A minibinder against a nuclear transport factor 2 family protein from Aquipuribacter

An arginine stood on a helix of this Aquipuribacter nuclear transport factor 2 family protein, offering a charged tip for pairing and a long stem for packing. Small alanines lay farther along the helix, and an acidic amino terminus preceded it.

The target sequence was MDHEVRDETTRQFIAALRHLEQKRDLEPMASLFTDEAEVKSIDGHGTRYGPDGITALFDEYLRQFDEIRTTFTQVTEGENHAALEWTSEAVRAGGHAVTYTGVTIIDLDGDRVTGFRTIYDSAALMGPTVLSDRD

The starting minibinder was MKRKKNKKYFDTVESKSKNKKGEEVIFELLRVGNIYAVYLKVGDKPGEERYFDSAKEAYDYLKEKLGDELENYEFVEYLKEYIEEEKKR

Predicted complex (target, then binder):
């Protein structure tokens, strides 16, 4: 993680993510979002909006995992957005360790986030559970 | 050295100074909860940003990068303040 991130809001997003993963406190993250920000997931279950939308998304995220720590491996910054490549190391609810990767795109307007979407390898979260289905 | 008025949950410290060689040293710290994001740029080399889970870890990183000169920069006093805050309960 020795890359340079110059946009202050992007830095705040990354730091707020680490904070919520460690403390399960979503308020700093939610505070970054405009009321109209579009919050999407790859699964296509519609668009959520604003601080309430991102709070709901991250609450669901945190419920999947007993522990999770995300490392941003590459950040590409445009004028009004950033692409954040990451690897997450987690323990799923139920005790299974997983490592998976993805990309998050945030849209920016000054000091606020106006869009959020993430694409990740959902197959890694399924794991090799075929043998355990006998149990 | 400048400490900006922050958003409700975010505290920022910025500093520009010079080392013994006369090179510009740019330091930027962003704090949210227990997370410290540290940007450091020395001279013409690309800047580096690192994230730490405590003020002590951030201090140790800066000591590694800047050596004994770390104690000459005014920004180190903010790190020391944060370290003391983390010891209090």
């Amino acid at each position: 993680m020795d890359h340079e991130v110059r946009d202050e809001t992007t830095r705040q997003f990354i730091a707020a993510l680490r904070h919520l993963e460690q403390k399960r406190d979503l308020e700093p993250m939610a505070s970054l979002f405009t009321d109209e920000a579009e919050v999407k997931s790859i699964d296509g279950h519609g668009t959520r909006y604003g601080p309430d939308g991102i709070t709901a998304l991250f609450d669901e995220y945190l419920r999947q995992f007993d522990e999770i720590r995300t490392t941003f491996t590459q950040v590409t910054e445009g004028e009004n957005h950033a692409a954040l490549e990451w690897t997450s190391e987690a323990v799923r609810a139920g005790g299974h360790a997983v490592t998976y990767t993805g990309v998050t795109i945030i849209d920016l307007d000054g000091d606020r986030v106006t869009g959020f979407r993430t694409i990740y390898d959902s197959a890694a979260l399924m794991g090799p559970t075929v043998l355990s289905d006998r149990d | 050295m400048k400490r900006k008025k922050n958003k409700k949950y975010f505290d920022t410290v910025e500093s520009k100074s010079k080392n013994k060689k006369g090179e510009e040293v740019i330091f930027e710290l962003l704090r949210v909860g227990n997370i410290y994001a540290v940007y450091l740029k020395v001279g013409d080399k690309p800047g580096e940003e690192r994230y730490f889970d405590s003020a002590k870890e951030a201090y140790d990183y800066l000591k590694e990068k800047l050596g004994d000169e770390l104690e000459n920069y005014e920004f180190v006093e903010y790190l020391k303040e944060y370290i003391e805050e983390e010891k209090k309960r």

All structures and binding effects described here were computed, and none was measured.

That arginine, target R11, met binder E28, L30 and E49. Binder F10, V32, I35 and Y51 covered the neighboring helical surface, with K7 and Y9 reaching in from a loop. Each candidate carried substitutions in the incumbent, the best binder so far, and was compared with it.

The first candidate changed N to Y at position 34 and Y to L at position 51. For binding, the pair was predicted to be harmful. Binder Y34 lay against target K23 instead of hydrogen bonding to Q22, while the smaller leucine kept target I14 and R18 but no longer reached M1 or A15.

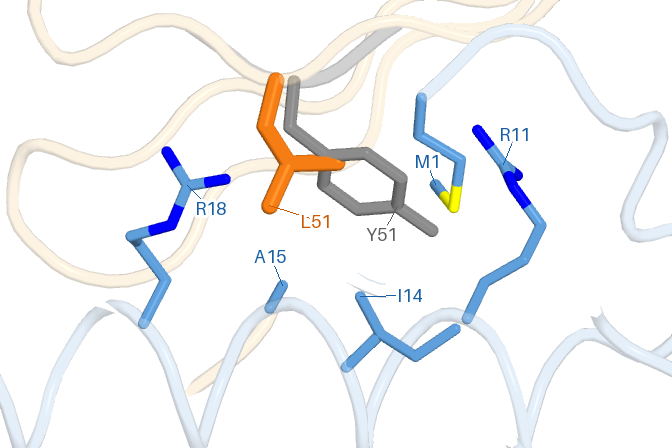
Y to L at position 51 is shown near target I14, A15 and R18, with the old side chain gray, the new one orange and target residues blue. These views use one predicted model apiece and draw its polar contacts as dashes; the text follows the consensus of the predictions, so the two can differ.

Changing E to D at position 28, Y to F at 51 and D to L at 53 seemed strongly unfavorable to modelled binding. The shorter acid lost its salt bridges to target R6 and R11, and phenylalanine lost target M1. Leucine could not reproduce aspartate's polar bonds to target Q22 and R69. Lost charge pairing was a plausible cost.

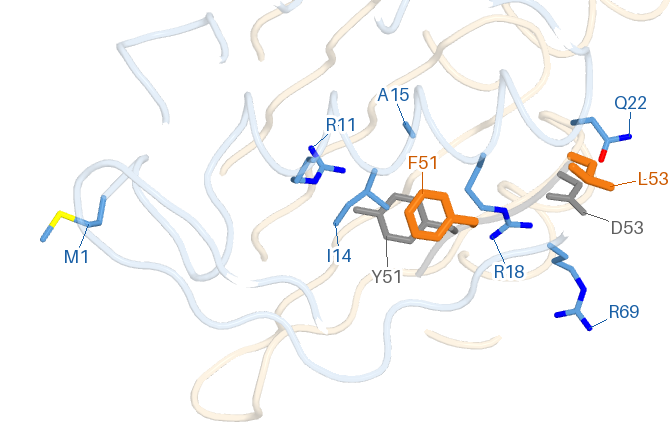
Y to F at position 51 and D to L at 53 appear with target I14, R18, Q22 and R69.

After Y to F at position 9, N to Q at 34 and V to D at 38, predicted binding deteriorated. Phenylalanine preserved the ring's packing but lacked the hydroxyl that bonded to target E27. Glutamine still bonded to target Q22. Aspartate scarcely reached target R11 and may have suited its strand less well than valine.

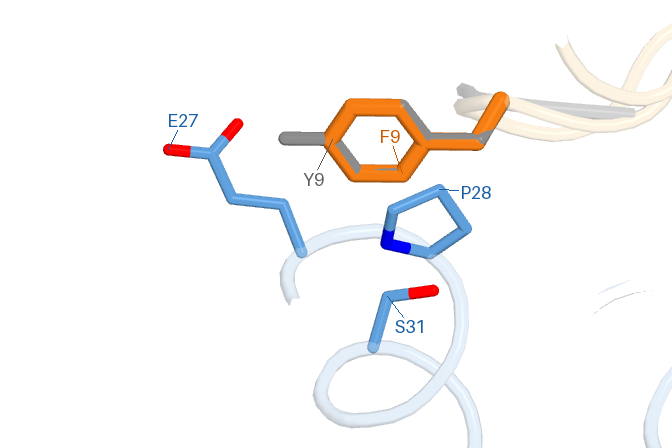
Y to F at position 9 appears with target E27, P28 and S31.

For binding, K to H at position 7 with Y to K at 9 was computed to be very harmful. Binder K7 had hydrogen bonded to target Q12 and the backbone of D111, whereas histidine only grazed them. The new lysine formed a salt bridge with target E27 but lost S31, suggesting that charge pairing could not replace the loop's original fit.

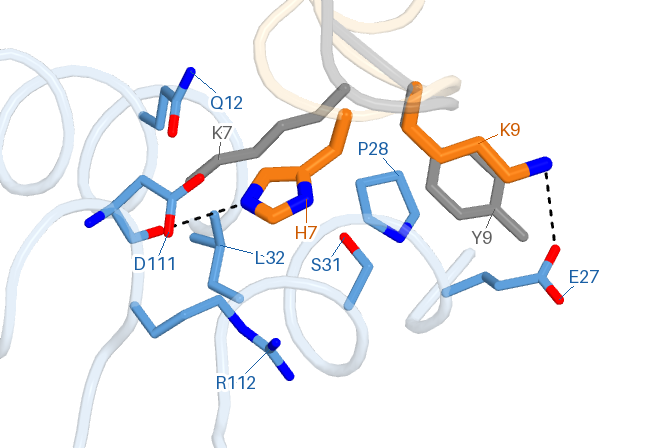
K to H at position 7 and Y to K at 9 appear with target Q12, E27, S31 and D111.

Placing F to L at position 10 and L to A at 30 in the incumbent appeared strongly unfavorable to predicted binding. Phenylalanine had nestled among target Q12, A16, P28 and L32, and leucine against target R11 and Q12. No reliable bound arrangement emerged, perhaps because shrinking both removed too much nonpolar surface.

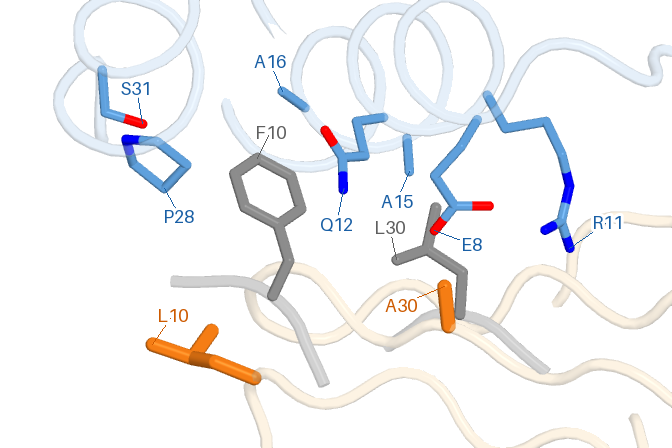
F to L at position 10 and L to A at 30 are overlaid on the earlier pose, near target R11, Q12, A16 and P28.

After I to M at position 35, Y to E at 39 and R to Q at 50, expected binding deteriorated. Methionine kept target R18 and H19 but lost A15, and position 50 gave up only marginal contacts. Glutamate abandoned tyrosine's hold on target E4 and R6, possibly repelled by the acidic terminus.

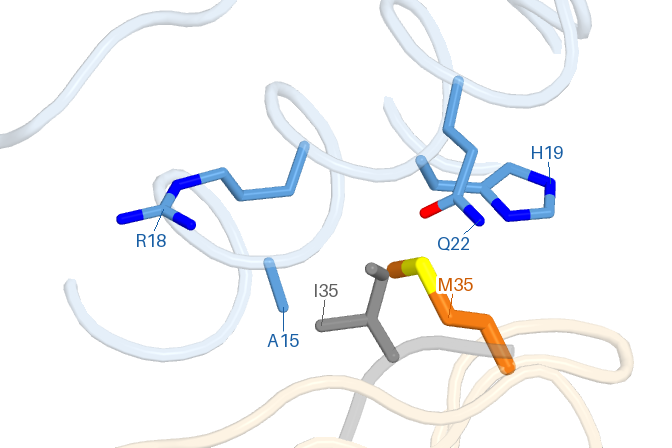
I to M at position 35 appears with target A15, R18 and H19.

For predicted binding, L to M at position 30 with G to S at 47 was inconsequential, and the starting design remained the incumbent. Flexible methionine covered target R11 and Q12 as leucine had, while serine, like glycine, only brushed target E4.

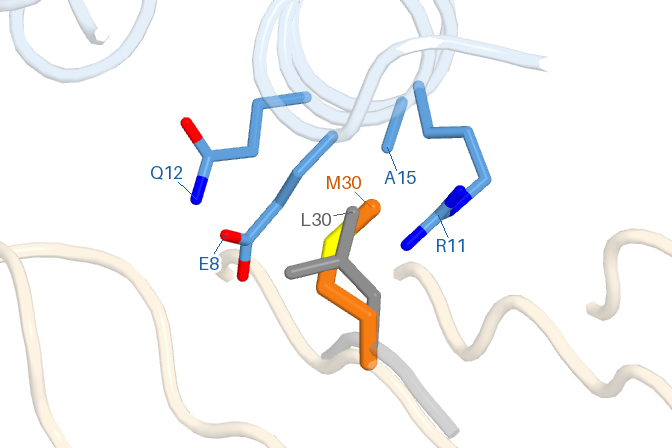
L to M at position 30 appears with target R11 and Q12.

Together, G to P at position 33, N to D at 34 and I to M at 35 seemed unfavorable to computed binding. Proline gained contact with target H19, and methionine traded target A15 for Q22. Binder positions 34 and 53 both lost hydrogen bonds to that glutamine, which may have outweighed the new packing.

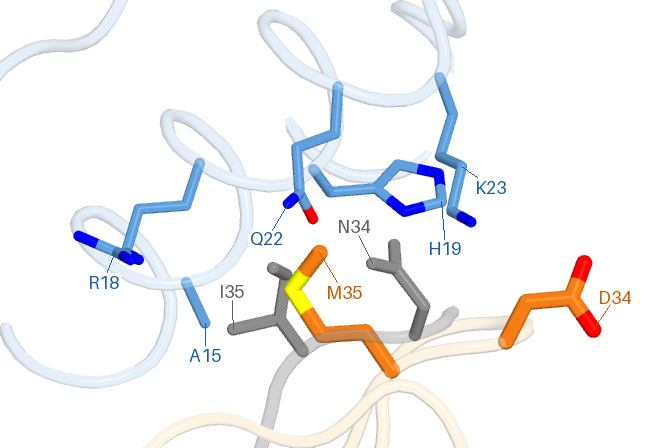
I to M at position 35 and N to D at 34 appear with target H19, Q22 and K23.

After E to Q at position 28, Y to F at 39 and P to K at 46, predicted binding improved, and this candidate became the incumbent. Glutamine surrendered the salt bridges to target R6 and R11, so these were apparently dispensable here. Phenylalanine lost the hydrogen bond to target E4 and lay against E4 and V5. Lysine only skimmed target D2 and E4, although its charge may have complemented them. No single substitution could be credited.

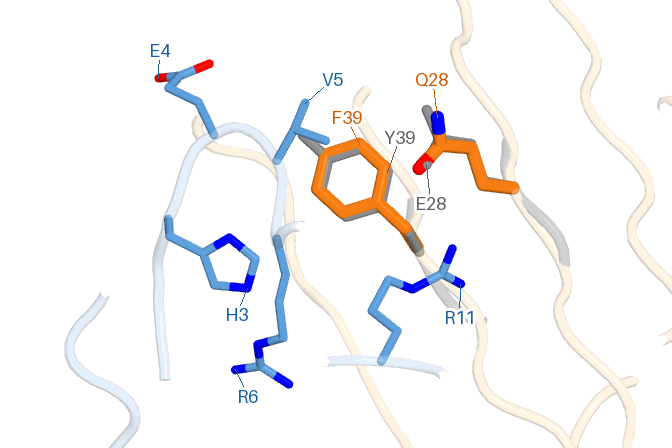
Y to F at position 39 and E to Q at 28 appear with target E4, V5, R6 and R11.

For binding, K to R at position 4 with E to R at 49 was predicted to be very harmful. Binder position 4 lost its salt bridge to target E8. Binder E49 had paired with target R6 and R11, and its replacement set a positive charge beside R11, probably turning attraction into repulsion.

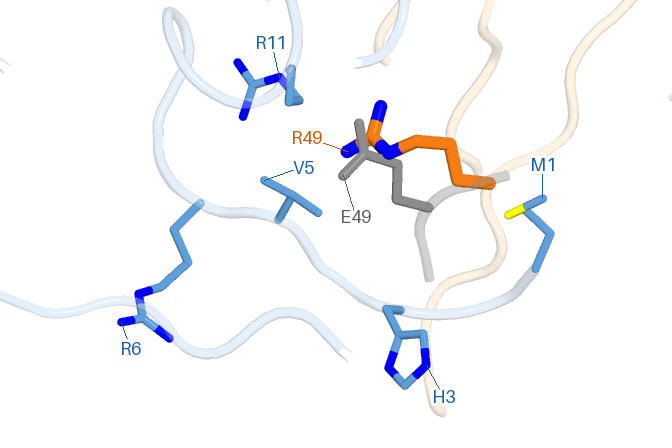
E to R at position 49 appears with target R6 and R11.

In the incumbent, F to L at position 10, L to I at 30 and E to D at 48 appeared highly unfavorable to modelled binding. Isoleucine retained target R11 and Q12, and position 48 had hardly made contact. Binder L10 kept only target Q12, losing A16, P28 and L32, which pointed to the missing ring as a likely cost.

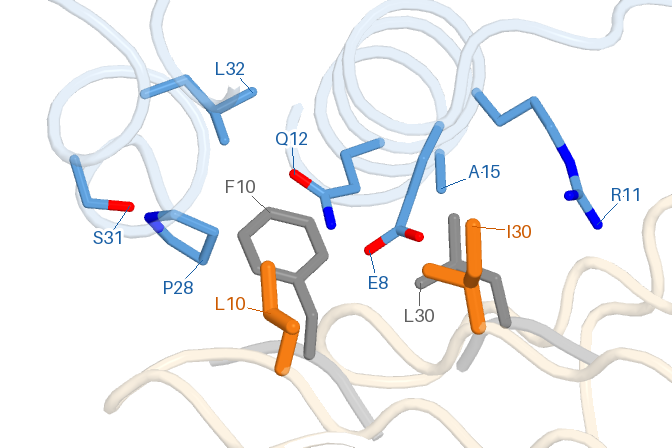
F to L at position 10 and L to I at 30 appear with target R11, Q12, P28 and L32.

After L to N at position 30, I to E at 35 and G to T at 47, computed binding deteriorated sharply. Asparagine lost target Q12, and glutamate left target A15 and R18 while hydrogen bonding to H19. Threonine remained peripheral. Polar groups were probably poor replacements for hydrocarbon against this helix.

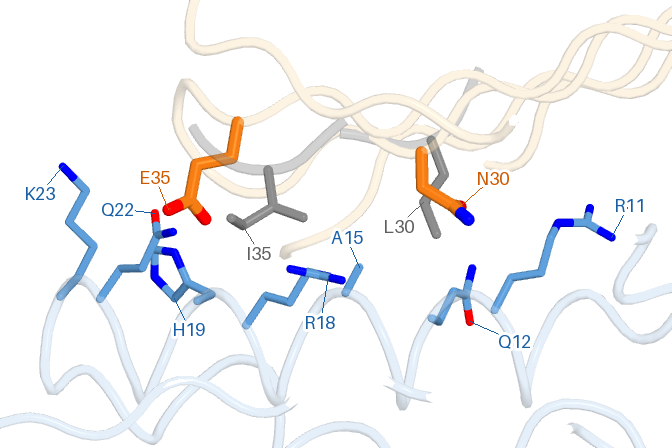
I to E at position 35 and L to N at 30 appear with target Q12, A15, R18 and H19.

For expected binding, T to V at position 12, L to I at 30 and Y to I at 51 were jointly harmful. Valine settled against target E8, and position 30 kept its partners. Binder I51, however, lost tyrosine's hydrogen bond to target R6 and its close fit against I14 and A15, perhaps explaining why the binder shifted.

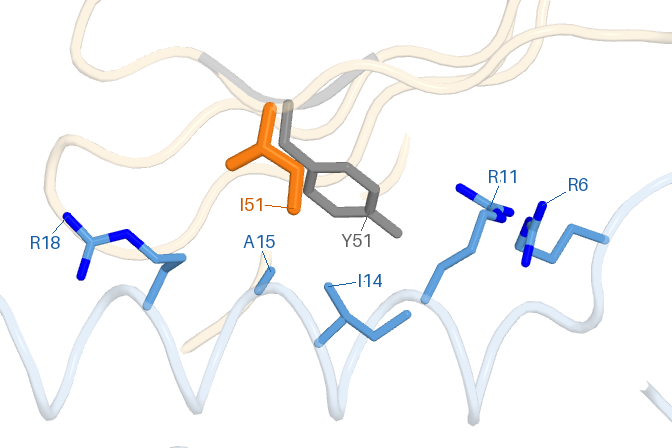
Y to I at position 51 appears with target R6, I14, A15 and R18.

Changing R to E at position 50 and S to T at 54 seemed unfavorable to predicted binding. Neither position engaged the target consistently before or after, so the contacts did not explain the result.

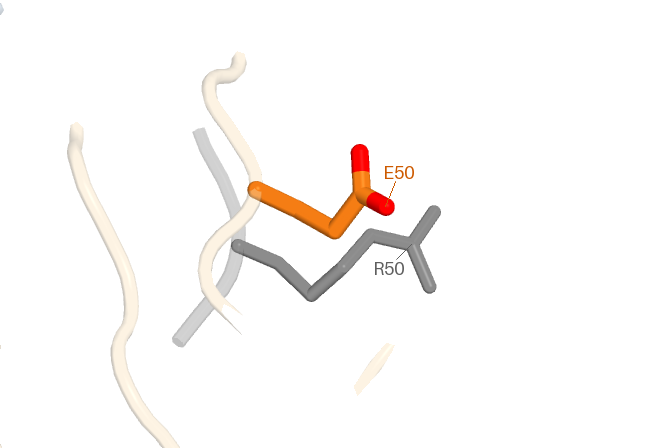
R to E at position 50 is shown, with no target residue near enough to draw.

After L to V at position 30 and I to M at 35, modelled binding improved, and both substitutions passed into the incumbent. Valine reached target A15 as well as R11 and Q12, while methionine retained target A15, R18 and H19. Methionine had lost A15 in two earlier candidates, so its fit may have depended on its neighbors.

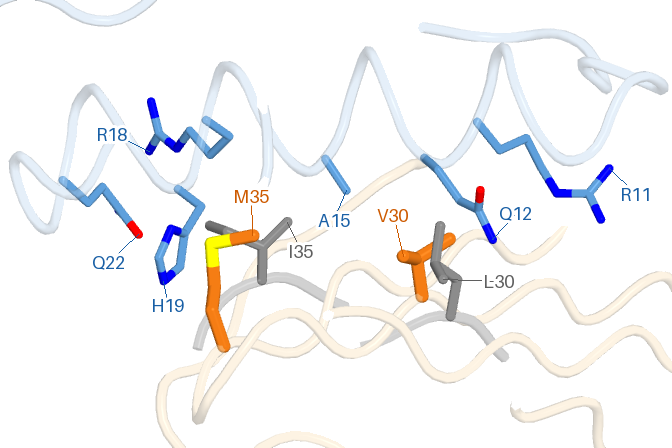
I to M at position 35 and L to V at 30 appear with target R11, Q12, A15, R18 and H19.

For binding, K to N at position 7, K to E at 46 and E to S at 49 were computed to be harmful. Asparagine bonded only to target S31, where lysine had bonded to T9, Q12 and the D111 backbone. Position 46 moved from target D2 to M1, and serine's backbone bonded to D2, apparently too little compensation.

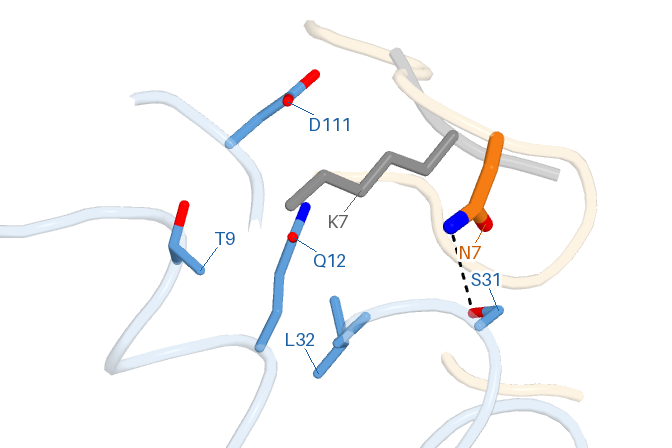
K to N at position 7 appears with target T9, Q12, S31 and D111.

Introducing Y to W at position 9, V to I at 30 and F to I at 39 seemed strongly unfavorable to predicted binding. Tryptophan lost target S31 and the hydrogen bond to E27, and binder I39 lost target E4. Position 30 kept its partners, making the aromatic replacements the more evident suspects.

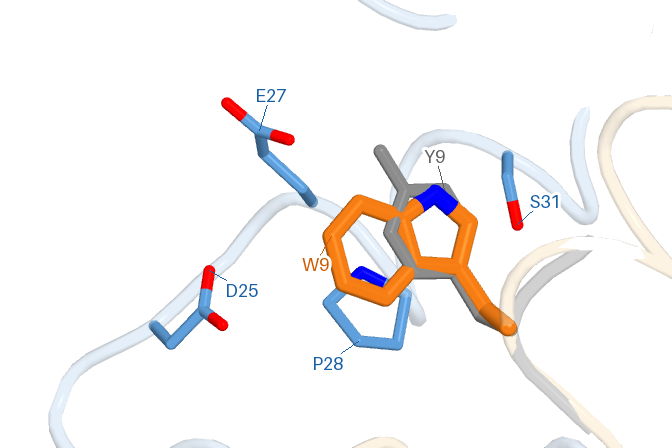
Y to W at position 9 appears with target E27, P28 and S31.

The best design overall carried E to Q at position 28, L to V at 30, I to M at 35, Y to F at 39 and P to K at 46. It was predicted to bind far better than the start, through a confidently modelled interface.

Its sequence was MKRKKNKKYFDTVESKSKNKKGEEVIFQLVRVGNMYAVFLKVGDKKGEERYFDSAKEAYDYLKEKLGDELENYEFVEYLKEYIEEEKKR

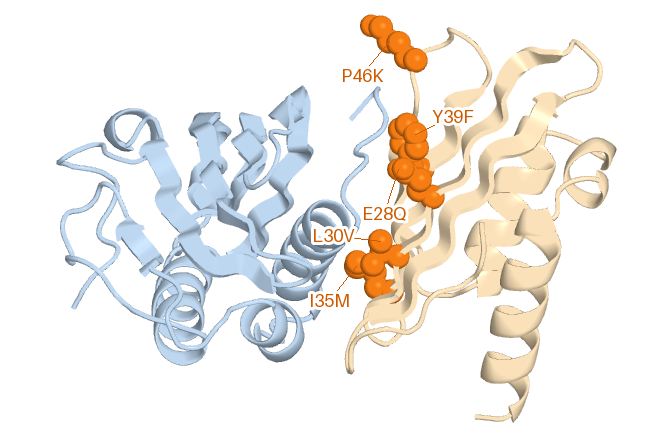
The final complex shows the target in pale blue, the binder in pale orange and side chains differing from the start as orange spheres.

The predictions favored a nonpolar binder face against the target helices: phenylalanine at position 10, aliphatic residues such as valine at 30 and 32, methionine or isoleucine at 35, and tyrosine at 51. In the loop, they favored a long lysine at 7 and a hydrogen-bonding tyrosine at 9. Toward the target's acidic terminus, they preferred binder Q28, F39 and K46 as a set. Although substitutions were always judged in groups, the predictions argued against shrinking binder positions 7, 10 or 51, placing polar residues at 30 or 35 or an acid at 39, and setting a positive charge at 49 beside target R11.